The target is a TrbM/KikA/MpfK family conjugal transfer protein from Paenalcaligenes.

Target sequence: MPNKKYSKWLLLPLAAFFMLNSSQAELLTGETRLACEAILCLSSSVRPNECNPALKHYFGIKRYSKGVLDWGKTISARKSFLGLCPASSSVDTGNMPALINDIAQGAGRCDADYLNKRLRIRKTRRECTLGDGSDRDSCYQVSYYVISDKKPAYCQAYEDNGLIALDKTQYVGSPEAGGKWVTVSRYE

Starting minibinder: QKEEEKEEYLRELEELMRKLERKLEKKIRFRGGDGRGFFIRMRLFMRELRKQVREVRRRARRRRRRR

Here is the predicted structure of the unmutated complex.
Amino acid sequence: MPNKKYSKWLLLPLAAFFMLNSSQAELLTGETRLACEAILCLSSSVRPNECNPALKHYFGIKRYSKGVLDWGKTISARKSFLGLCPASSSVDTGNMPALINDIAQGAGRCDADYLNKRLRIRKTRRECTLGDGSDRDSCYQVSYYVISDKKPAYCQAYEDNGLIALDKTQYVGSPEAGGKWVTVSRYE
Amino acid sequence: QKEEEKEEYLRELEELMRKLERKLEKKIRFRGGDGRGFFIRMRLFMRELRKQVREVRRRARRRRRRR
């Protein structure tokens, strides 16, 4: 029976070893190297195969609260990871905290597929039918979904960061006419 | 040994950066700040990493000579 004695375990192991900063011990090895690669790979819309290990690691950073993905904690952990790259802390590289924040807020959360799933809004409309000559019109509510045409502010910030070169998303159509987000390439 | 590993990682990062730059130049033109800011940042980024790798190499060579 796995549901006994929970309290005594939670107090000891979590406090014993705060070695979370040990990954900063060596330049360009292990997690520090992956952080530098992730910054490079997430600062543009191009994804050569060399990006795969860093992006697998980056997107594998997930934190949960009560079994549900906790975006606040996940974003904080991803920011800490990107900050492991030594170049990200140099004062002469511009506004790296803002760059890292825009990446952590937006990467993987602003592509057209993600927006079309995340920005669904349930709506209702009245539909009425005519009676067969002995009744007045009957009206009822019909539920349907549209995709919002409002880009999240964190996505706008990620796309518009002057130190980041992303393909942008654009809304085509209107919500009531089946509108959705698409990726816009400047080279087409 | 650690020095050699860091040199290889730096070469891999430089190759990645150059590949990103080539692919991006095919996709964007210089207009406003989007493309220019990215390319300037990448150069500064790699300059800092090269500096750090040179310092690691200097320390490793001094350790070998003191043996």

All structures and binding effects described here are computational predictions, with no experimental measurements behind them.

The first step mutates the binder at Tyr9→His/Phe45→Val, and the variant is predicted to bind far more weakly. In the starting design, Tyr9 on helix 1 rests against the target's Leu28, Thr29 and Arg33, while Phe45 on helix 2 nestles among its Cys36, Ile39, Leu40, Cys85 and Ala87. The variant cannot be placed reliably on the target. Valine probably leaves much of that hydrophobic pocket empty, though the two mutations cannot be judged separately. The starting design remains the current lead.

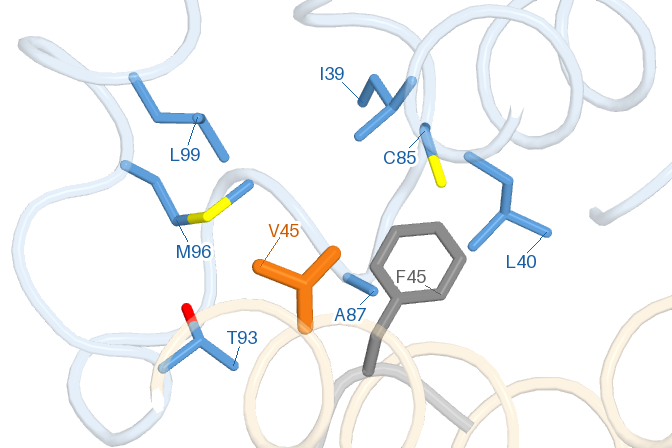
Phe45→Val laid onto the earlier pose near the target's Ile39, Leu40, Cys85 and Ala87, with the old side chain gray, the new one orange and target residues blue. These views use one predicted model apiece and draw its polar contacts as dashes; the discussion ignores those that don't recur across predictions.

Lys27→Gln, on the binder's helix 1, ranks lower and is dropped. The lysine forms a hydrogen bond to the target's Ser45, a salt bridge with Asp167 and a backbone hydrogen bond with Tyr187. With glutamine, the binding mode becomes uncertain. Glutamine can make hydrogen bonds but carries no charge, so losing the salt bridge is a plausible cause.

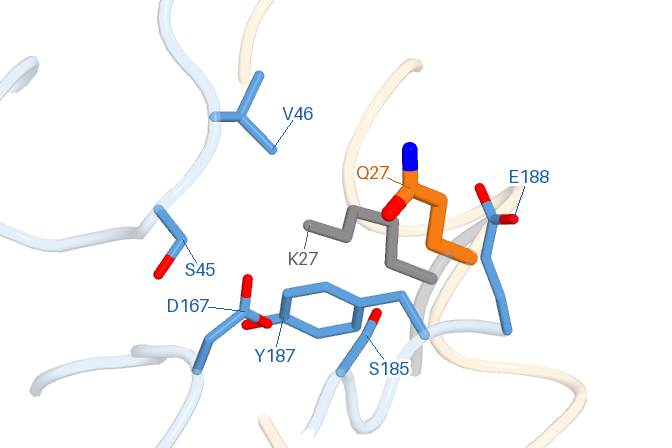
Lys27→Gln with the target's Ser45, Asp167 and Tyr187.

Tyr9→Asn gives a better predicted binder and becomes the current lead. Where the tyrosine touched the target's Leu28, Thr29 and Arg33, the small, polar asparagine touches only Arg33 in this model. Elsewhere, the binder's Glu48 picks up a contact with the target's Thr93. These changes do not readily explain the gain, but they suggest that position 9 has no need for an aromatic ring.

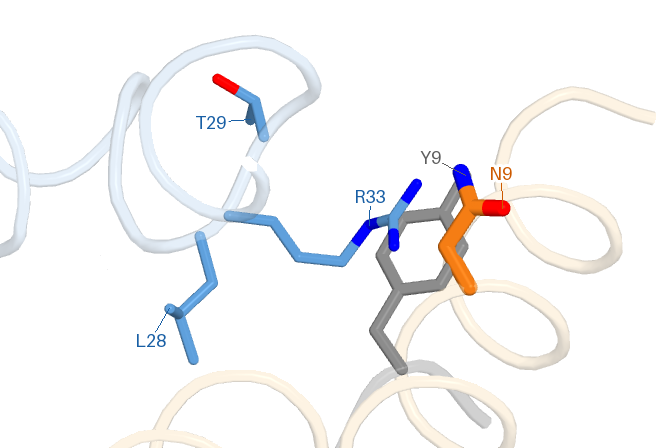
Tyr9→Asn beside the target's Leu28, Thr29 and Arg33.

The next step, Lys27→Glu, is predicted to be strongly deleterious. In the current lead, the lysine pairs with the target's Asp167 and lies against Tyr187. Glutamate does neither and only grazes Val46, and the contact between binder Glu48 and target Thr93 disappears too. A negative charge near an aspartate probably turns attraction into repulsion, which would explain why reversing the charge costs more than removing it. Lys27 stays.

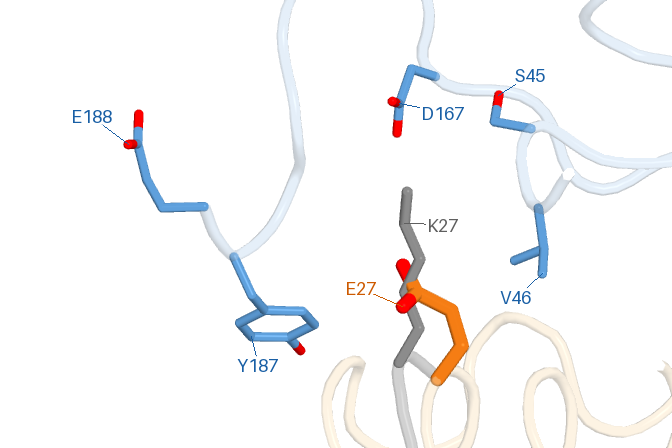
Lys27→Glu with the target's Ser45, Val46, Asp167 and Tyr187.

With Phe30→Ile/Leu44→Tyr, the binder ranks far lower, and neither mutation is kept. Phe30, on helix 1, leans on the target's C-terminal Glu188, whereas isoleucine finds no lasting partner. On helix 2, Leu44 only brushes the target's loop at Asp92 and Thr93, and tyrosine makes firmer contact with Thr93. One contact is thus traded for another, which says little about why the drop is so large or which mutation causes it.

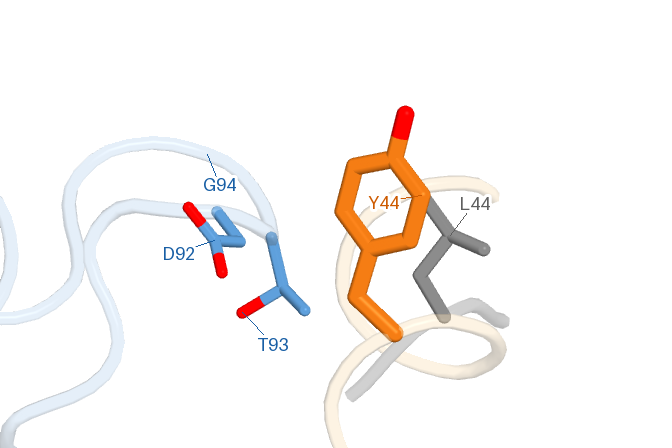
Leu44→Tyr next to the target's Asp92, Thr93 and Gly94.

Glu55→Tyr, on the binder's helix 2, is predicted to be harmful and is set aside. The glutamate sits at the fringe of the interface, just within reach of the target's Leu27, and the tyrosine makes no consistent contact at all. The contacts offer little explanation, though an exposed position may simply suit a charged side chain better than an aromatic one.

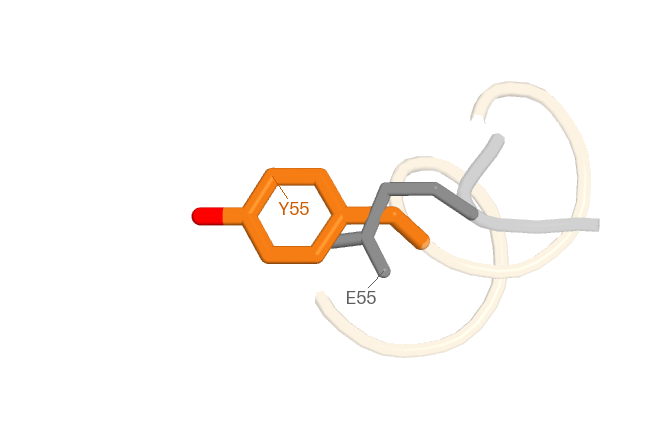
Glu55→Tyr with the old binder laid onto the new pose and no target residue close enough to be drawn.

Gln52→Trp makes a poorer predicted binder, so the current lead stands. This helix 2 glutamine lies against the target's Pro86 and Ala87 and forms a hydrogen bond to the Ala87 backbone. Tryptophan keeps Pro86 and reaches the target's Gln24 and Ala25, but the hydrogen bond goes, as does the contact between binder Leu13 and target Leu28. A slender polar side chain seems to fit this exposed backbone better than a bulky ring does.

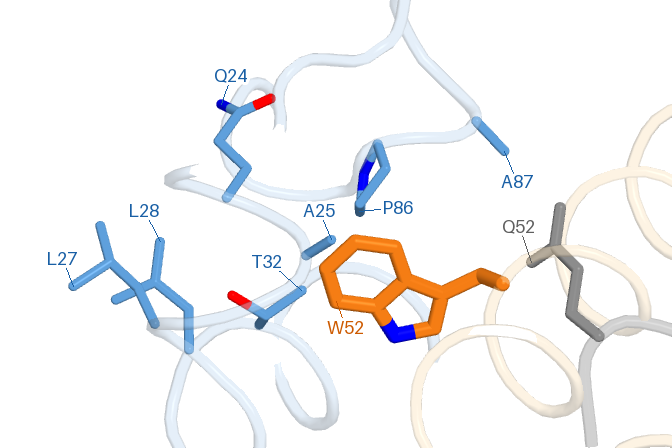
Gln52→Trp among the target's Gln24, Ala25, Pro86 and Ala87.

After Val53→Ala, the binder is predicted to bind much more weakly, and the valine is retained. From helix 2, it presses against the target's Leu28, while alanine loses that contact and barely reaches the neighboring Leu27. Removing two methyl groups may leave a gap in the hydrophobic packing, either against the target or between the binder's own helices.

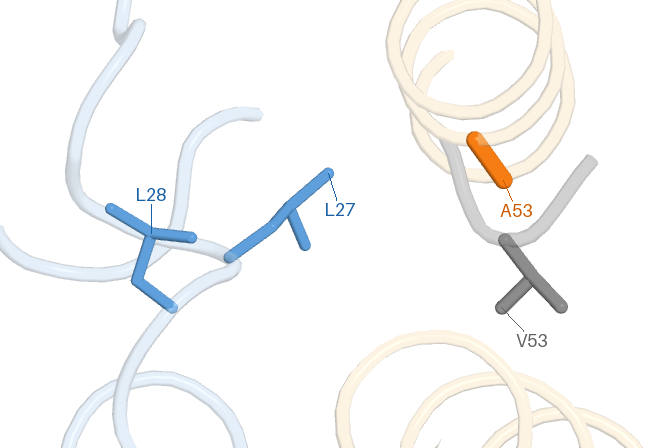
Val53→Ala near the target's Leu27 and Leu28.

The pair Arg41→Leu/Val56→Ser, both on helix 2, ranks higher, and both mutations enter the current lead. Arg41 touched the target's Leu163, and leucine touches both Leu163 and Leu99. Ser56 gives up the valine's contact with the target's Leu27. Elsewhere, binder Lys27 regains its hydrogen bond to target Ser45 and binder Phe38 meets target Leu40, while the binder's Asn9, Leu13 and Leu16 each lose a contact. A leucine among leucines makes chemical sense, but neither mutation is tested alone, so the credit belongs to the pair.

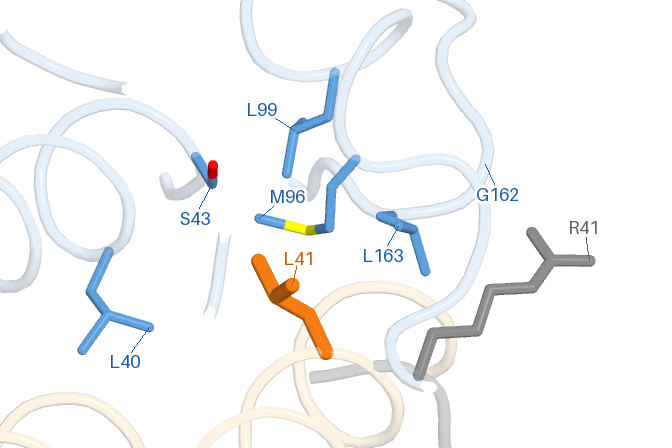
Arg41→Leu facing the target's Leu40, Met96, Leu99 and Leu163.

Gly35→Tyr, in the loop joining the binder's helices, is predicted to be neutral and is not carried forward. Glycine hardly reaches the target's Ala165, while tyrosine settles against it. Along helix 1, Glu5, Asn9 and Leu13 gain contacts with the target's Thr29, Arg33 and Cys36, respectively, but the binder's Met17 and Phe38 both lose touch with target Leu40. The gains and losses may roughly cancel.

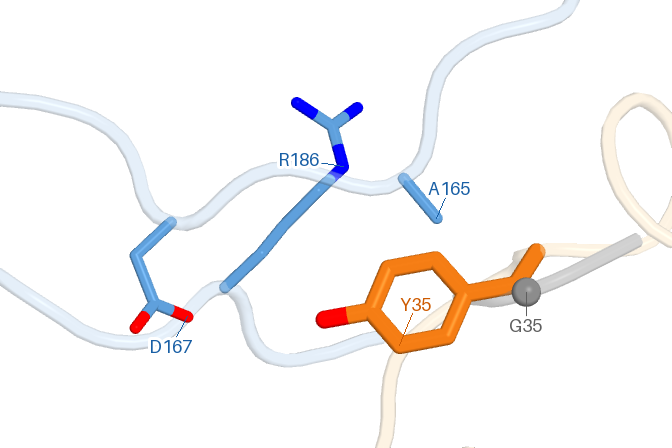
Gly35→Tyr with the target's Ala165, Asp167 and Arg186.

Leu20→Tyr ranks far below the current lead and is discarded. The leucine, midway along helix 1, fits against the target's Leu40 and Pro48. Tyrosine keeps Leu40 but exchanges Pro48 for Cys41 and Cys51. Farther along, binder Ile28 meets target Tyr187, and binder Lys27 loses its hydrogen bond to target Ser45. The longer, rigid side chain probably fits this spot poorly and shifts how the helix sits.

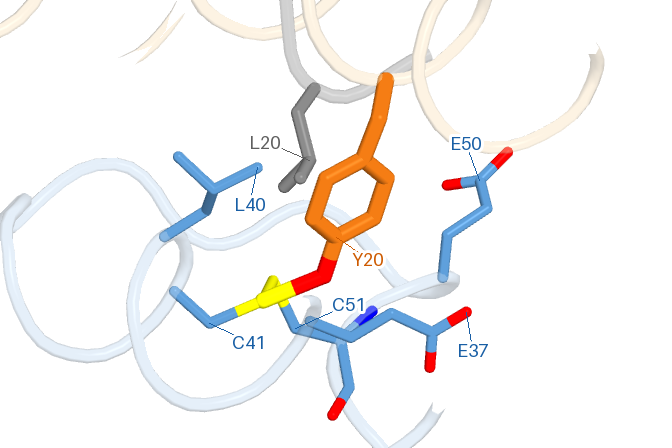
Leu20→Tyr near the target's Leu40, Cys41 and Cys51, with the old binder laid onto the new pose.

With Lys23→Asp, the binder is predicted to bind more tightly, and this variant takes over as the current lead. The helix 1 lysine lay across the target's Val46 and Pro48, and the shorter aspartate touches only Val46. Binder Leu16 recovers its contact with target Cys41, while binder Lys19 loses its salt bridge with target Glu50. The contacts do not account for the improvement. One possibility is that aspartate steadies its own helix by pairing with Lys19 and Lys27, each about one turn away.

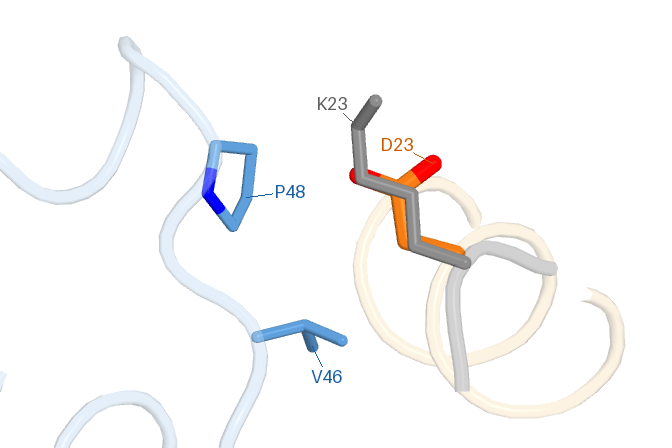
Lys23→Asp beside the target's Val46 and Pro48.

Lys27→Gln, now made on this newer lead, again gives a poorer predicted binder. Glutamine preserves the hydrogen bond to the target's Ser45 but loses the salt bridge with Asp167. The binder's Arg31 pairs with Asp167 instead, apparently without making up the difference. All the substitutions tried here point to the positive charge as what matters, and Lys27 is kept.

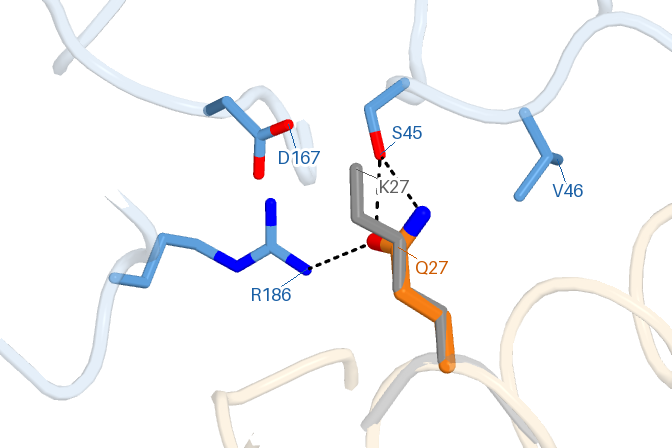
Lys27→Gln near the target's Ser45 and Asp167, with the old binder laid onto the new pose.

Leu13→Lys/Lys19→Trp, a double mutation on helix 1, is predicted to be very harmful. In the current lead, Leu13 rests on the target's Glu37 and Lys19 on its Pro48. The variant has no dependable position on the target, so its new contacts cannot be read. This step alone cannot separate the effect of the added charge from that of the added bulk, and both mutations are left behind.

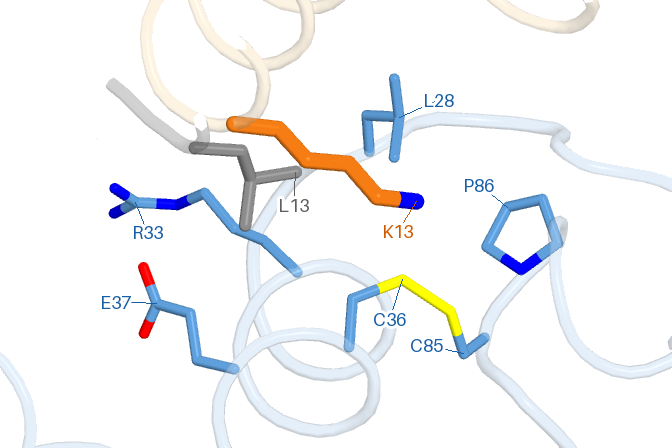
Leu13→Lys laid onto the earlier pose, with the target's Leu28, Arg33, Cys36 and Glu37.

On its own, Leu13→Lys also ranks far lower and is rejected. Once more the model cannot settle on a binding mode, so this mutation is enough to produce a large drop without Trp19. Lysine might look like a natural partner for the target's Glu37, but position 13 also lies near the target's Leu28, Cys36 and Arg33. A positive charge is probably hard to bury among nonpolar groups and next to an arginine.

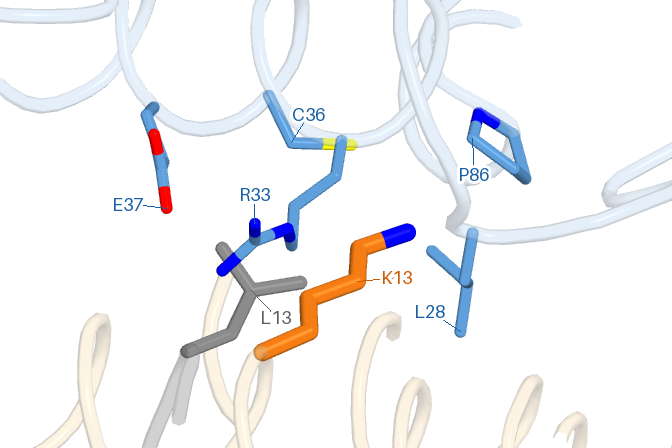
Leu13→Lys as a single mutation, laid onto the earlier pose near the target's Arg33, Cys36 and Glu37.

The step Phe38→Pro/Glu48→Lys, on helix 2, yields a much poorer predicted binder and is not adopted. Phe38 covers the target's Leu40, Ser43 and Ser44, whereas proline touches Ile164 and Ala165 instead. Lys48 keeps the glutamate's contact with target Ala87 but loses Ser90, hydrogen bond included. Contacts shift elsewhere too, with the binder's Lys6 leaving target Leu27 and its Lys27 losing the bond to Ser45. Proline removes a broad aromatic surface and may distort the helix, though the charge reversal could also contribute.

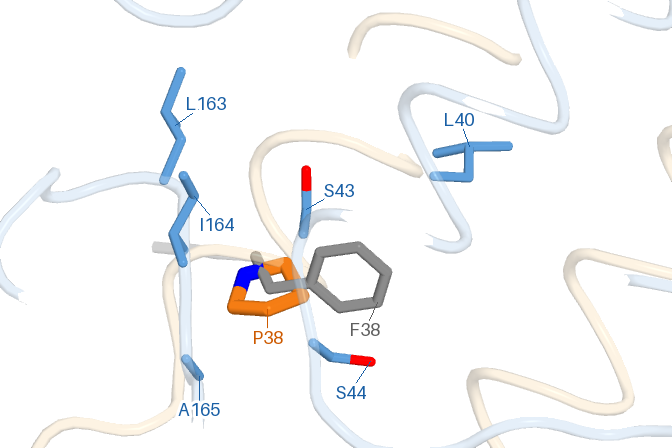
Phe38→Pro with the target's Leu40, Ser43, Ser44, Ile164 and Ala165.

Lys6→Arg/Leu13→Phe, on helix 1, is predicted to weaken binding greatly, leaving the current lead unchanged. Lys6 lay against the target's Leu27, while arginine only skims Leu28. Phenylalanine extends the leucine's contact with target Glu37 to Arg33, Cys36 and Leu40. However, binder Asn9 loses its hold on target Leu28, including a hydrogen bond to the backbone, and binder Leu49 parts from target Pro86. The larger ring may wedge the surfaces apart, but its effect cannot be separated from that of Arg6.

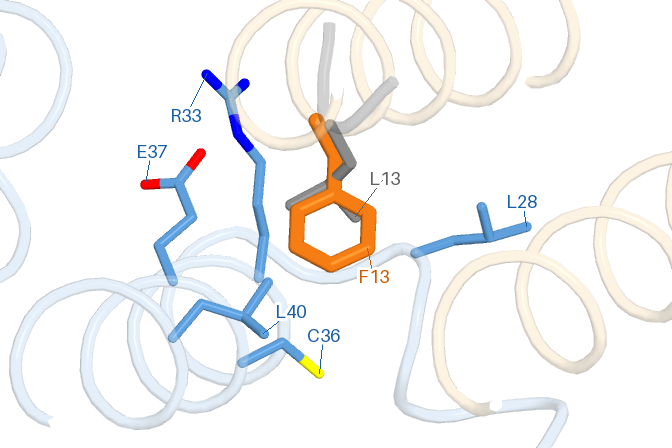
Leu13→Phe among the target's Arg33, Cys36, Glu37 and Leu40.

Glu48→Thr is predicted to be harmless, though it brings no gain and is not kept. Threonine still touches the target's Ala87 but gives up the glutamate's contact and hydrogen bond with Ser90. Binder Gln52 also loses its hydrogen bond to the backbone of target Pro86. These bonds seem dispensable here, perhaps because water can readily replace them at the edge of the interface.

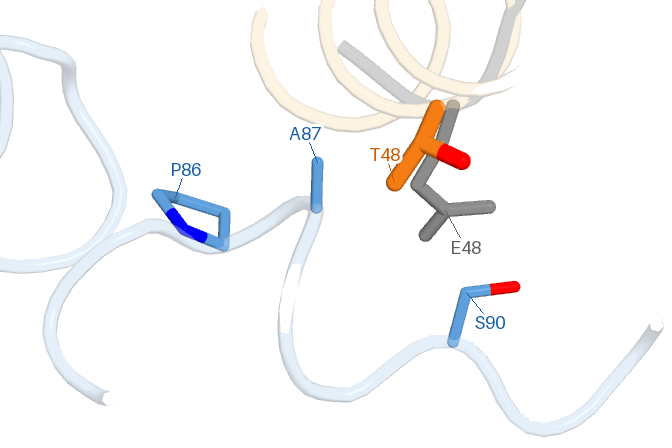
Glu48→Thr beside the target's Pro86, Ala87 and Ser90.

The best design overall carries Tyr9→Asn/Lys23→Asp/Arg41→Leu/Val56→Ser. It ranks far higher than the starting design, and its interface is predicted with confidence.

Final minibinder: QKEEEKEENLRELEELMRKLERDLEKKIRFRGGDGRGFFILMRLFMRELRKQVRESRRRARRRRRRR

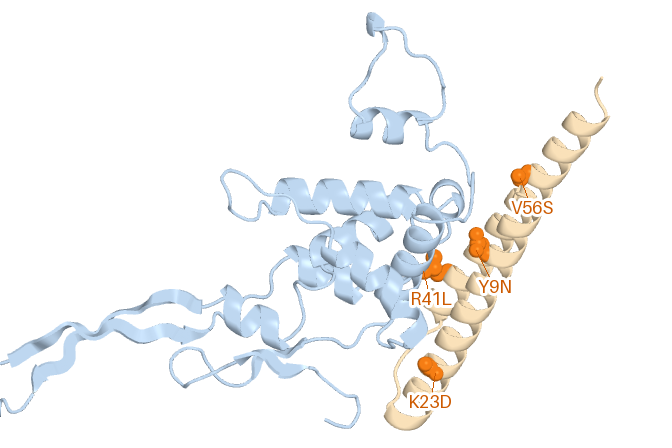
The final complex, with the target pale blue, the binder pale orange and the side chains that differ from the start shown as orange spheres.

For this target, the predictions favor two helices that cover the hydrophobic surface around its Leu40 with closely fitting nonpolar side chains. On the binder's helix 1, that means leucine at 13, against target Glu37, and leucine at 20, against target Leu40 and Pro48. On helix 2, it means valine rather than alanine at 53. The models also support Phe45 in the pocket lined by the target's Cys36, Ile39, Leu40, Cys85, Ala87 and Met96, Phe38 over its Leu40, Ser43 and Ser44, and Leu41 beside its Leu99 and Leu163. The evidence for these three comes only from paired mutations.

Among polar contacts, the clearest predicted preference is for a positive charge at binder position 27, facing the target's Asp167. Glutamine at 52 suits the target's backbone around Pro86 and Ala87, and short polar residues do well at 9 and 23. Binder positions 35 and 48 each tolerate a substitution.

The predictions argue against removing or reversing the charge at 27, putting lysine at 13, and placing large aromatics at 20, 52 or 55. Several bulky replacements touch more of the target and still rank lower, so a good fit appears to matter more than extra contact.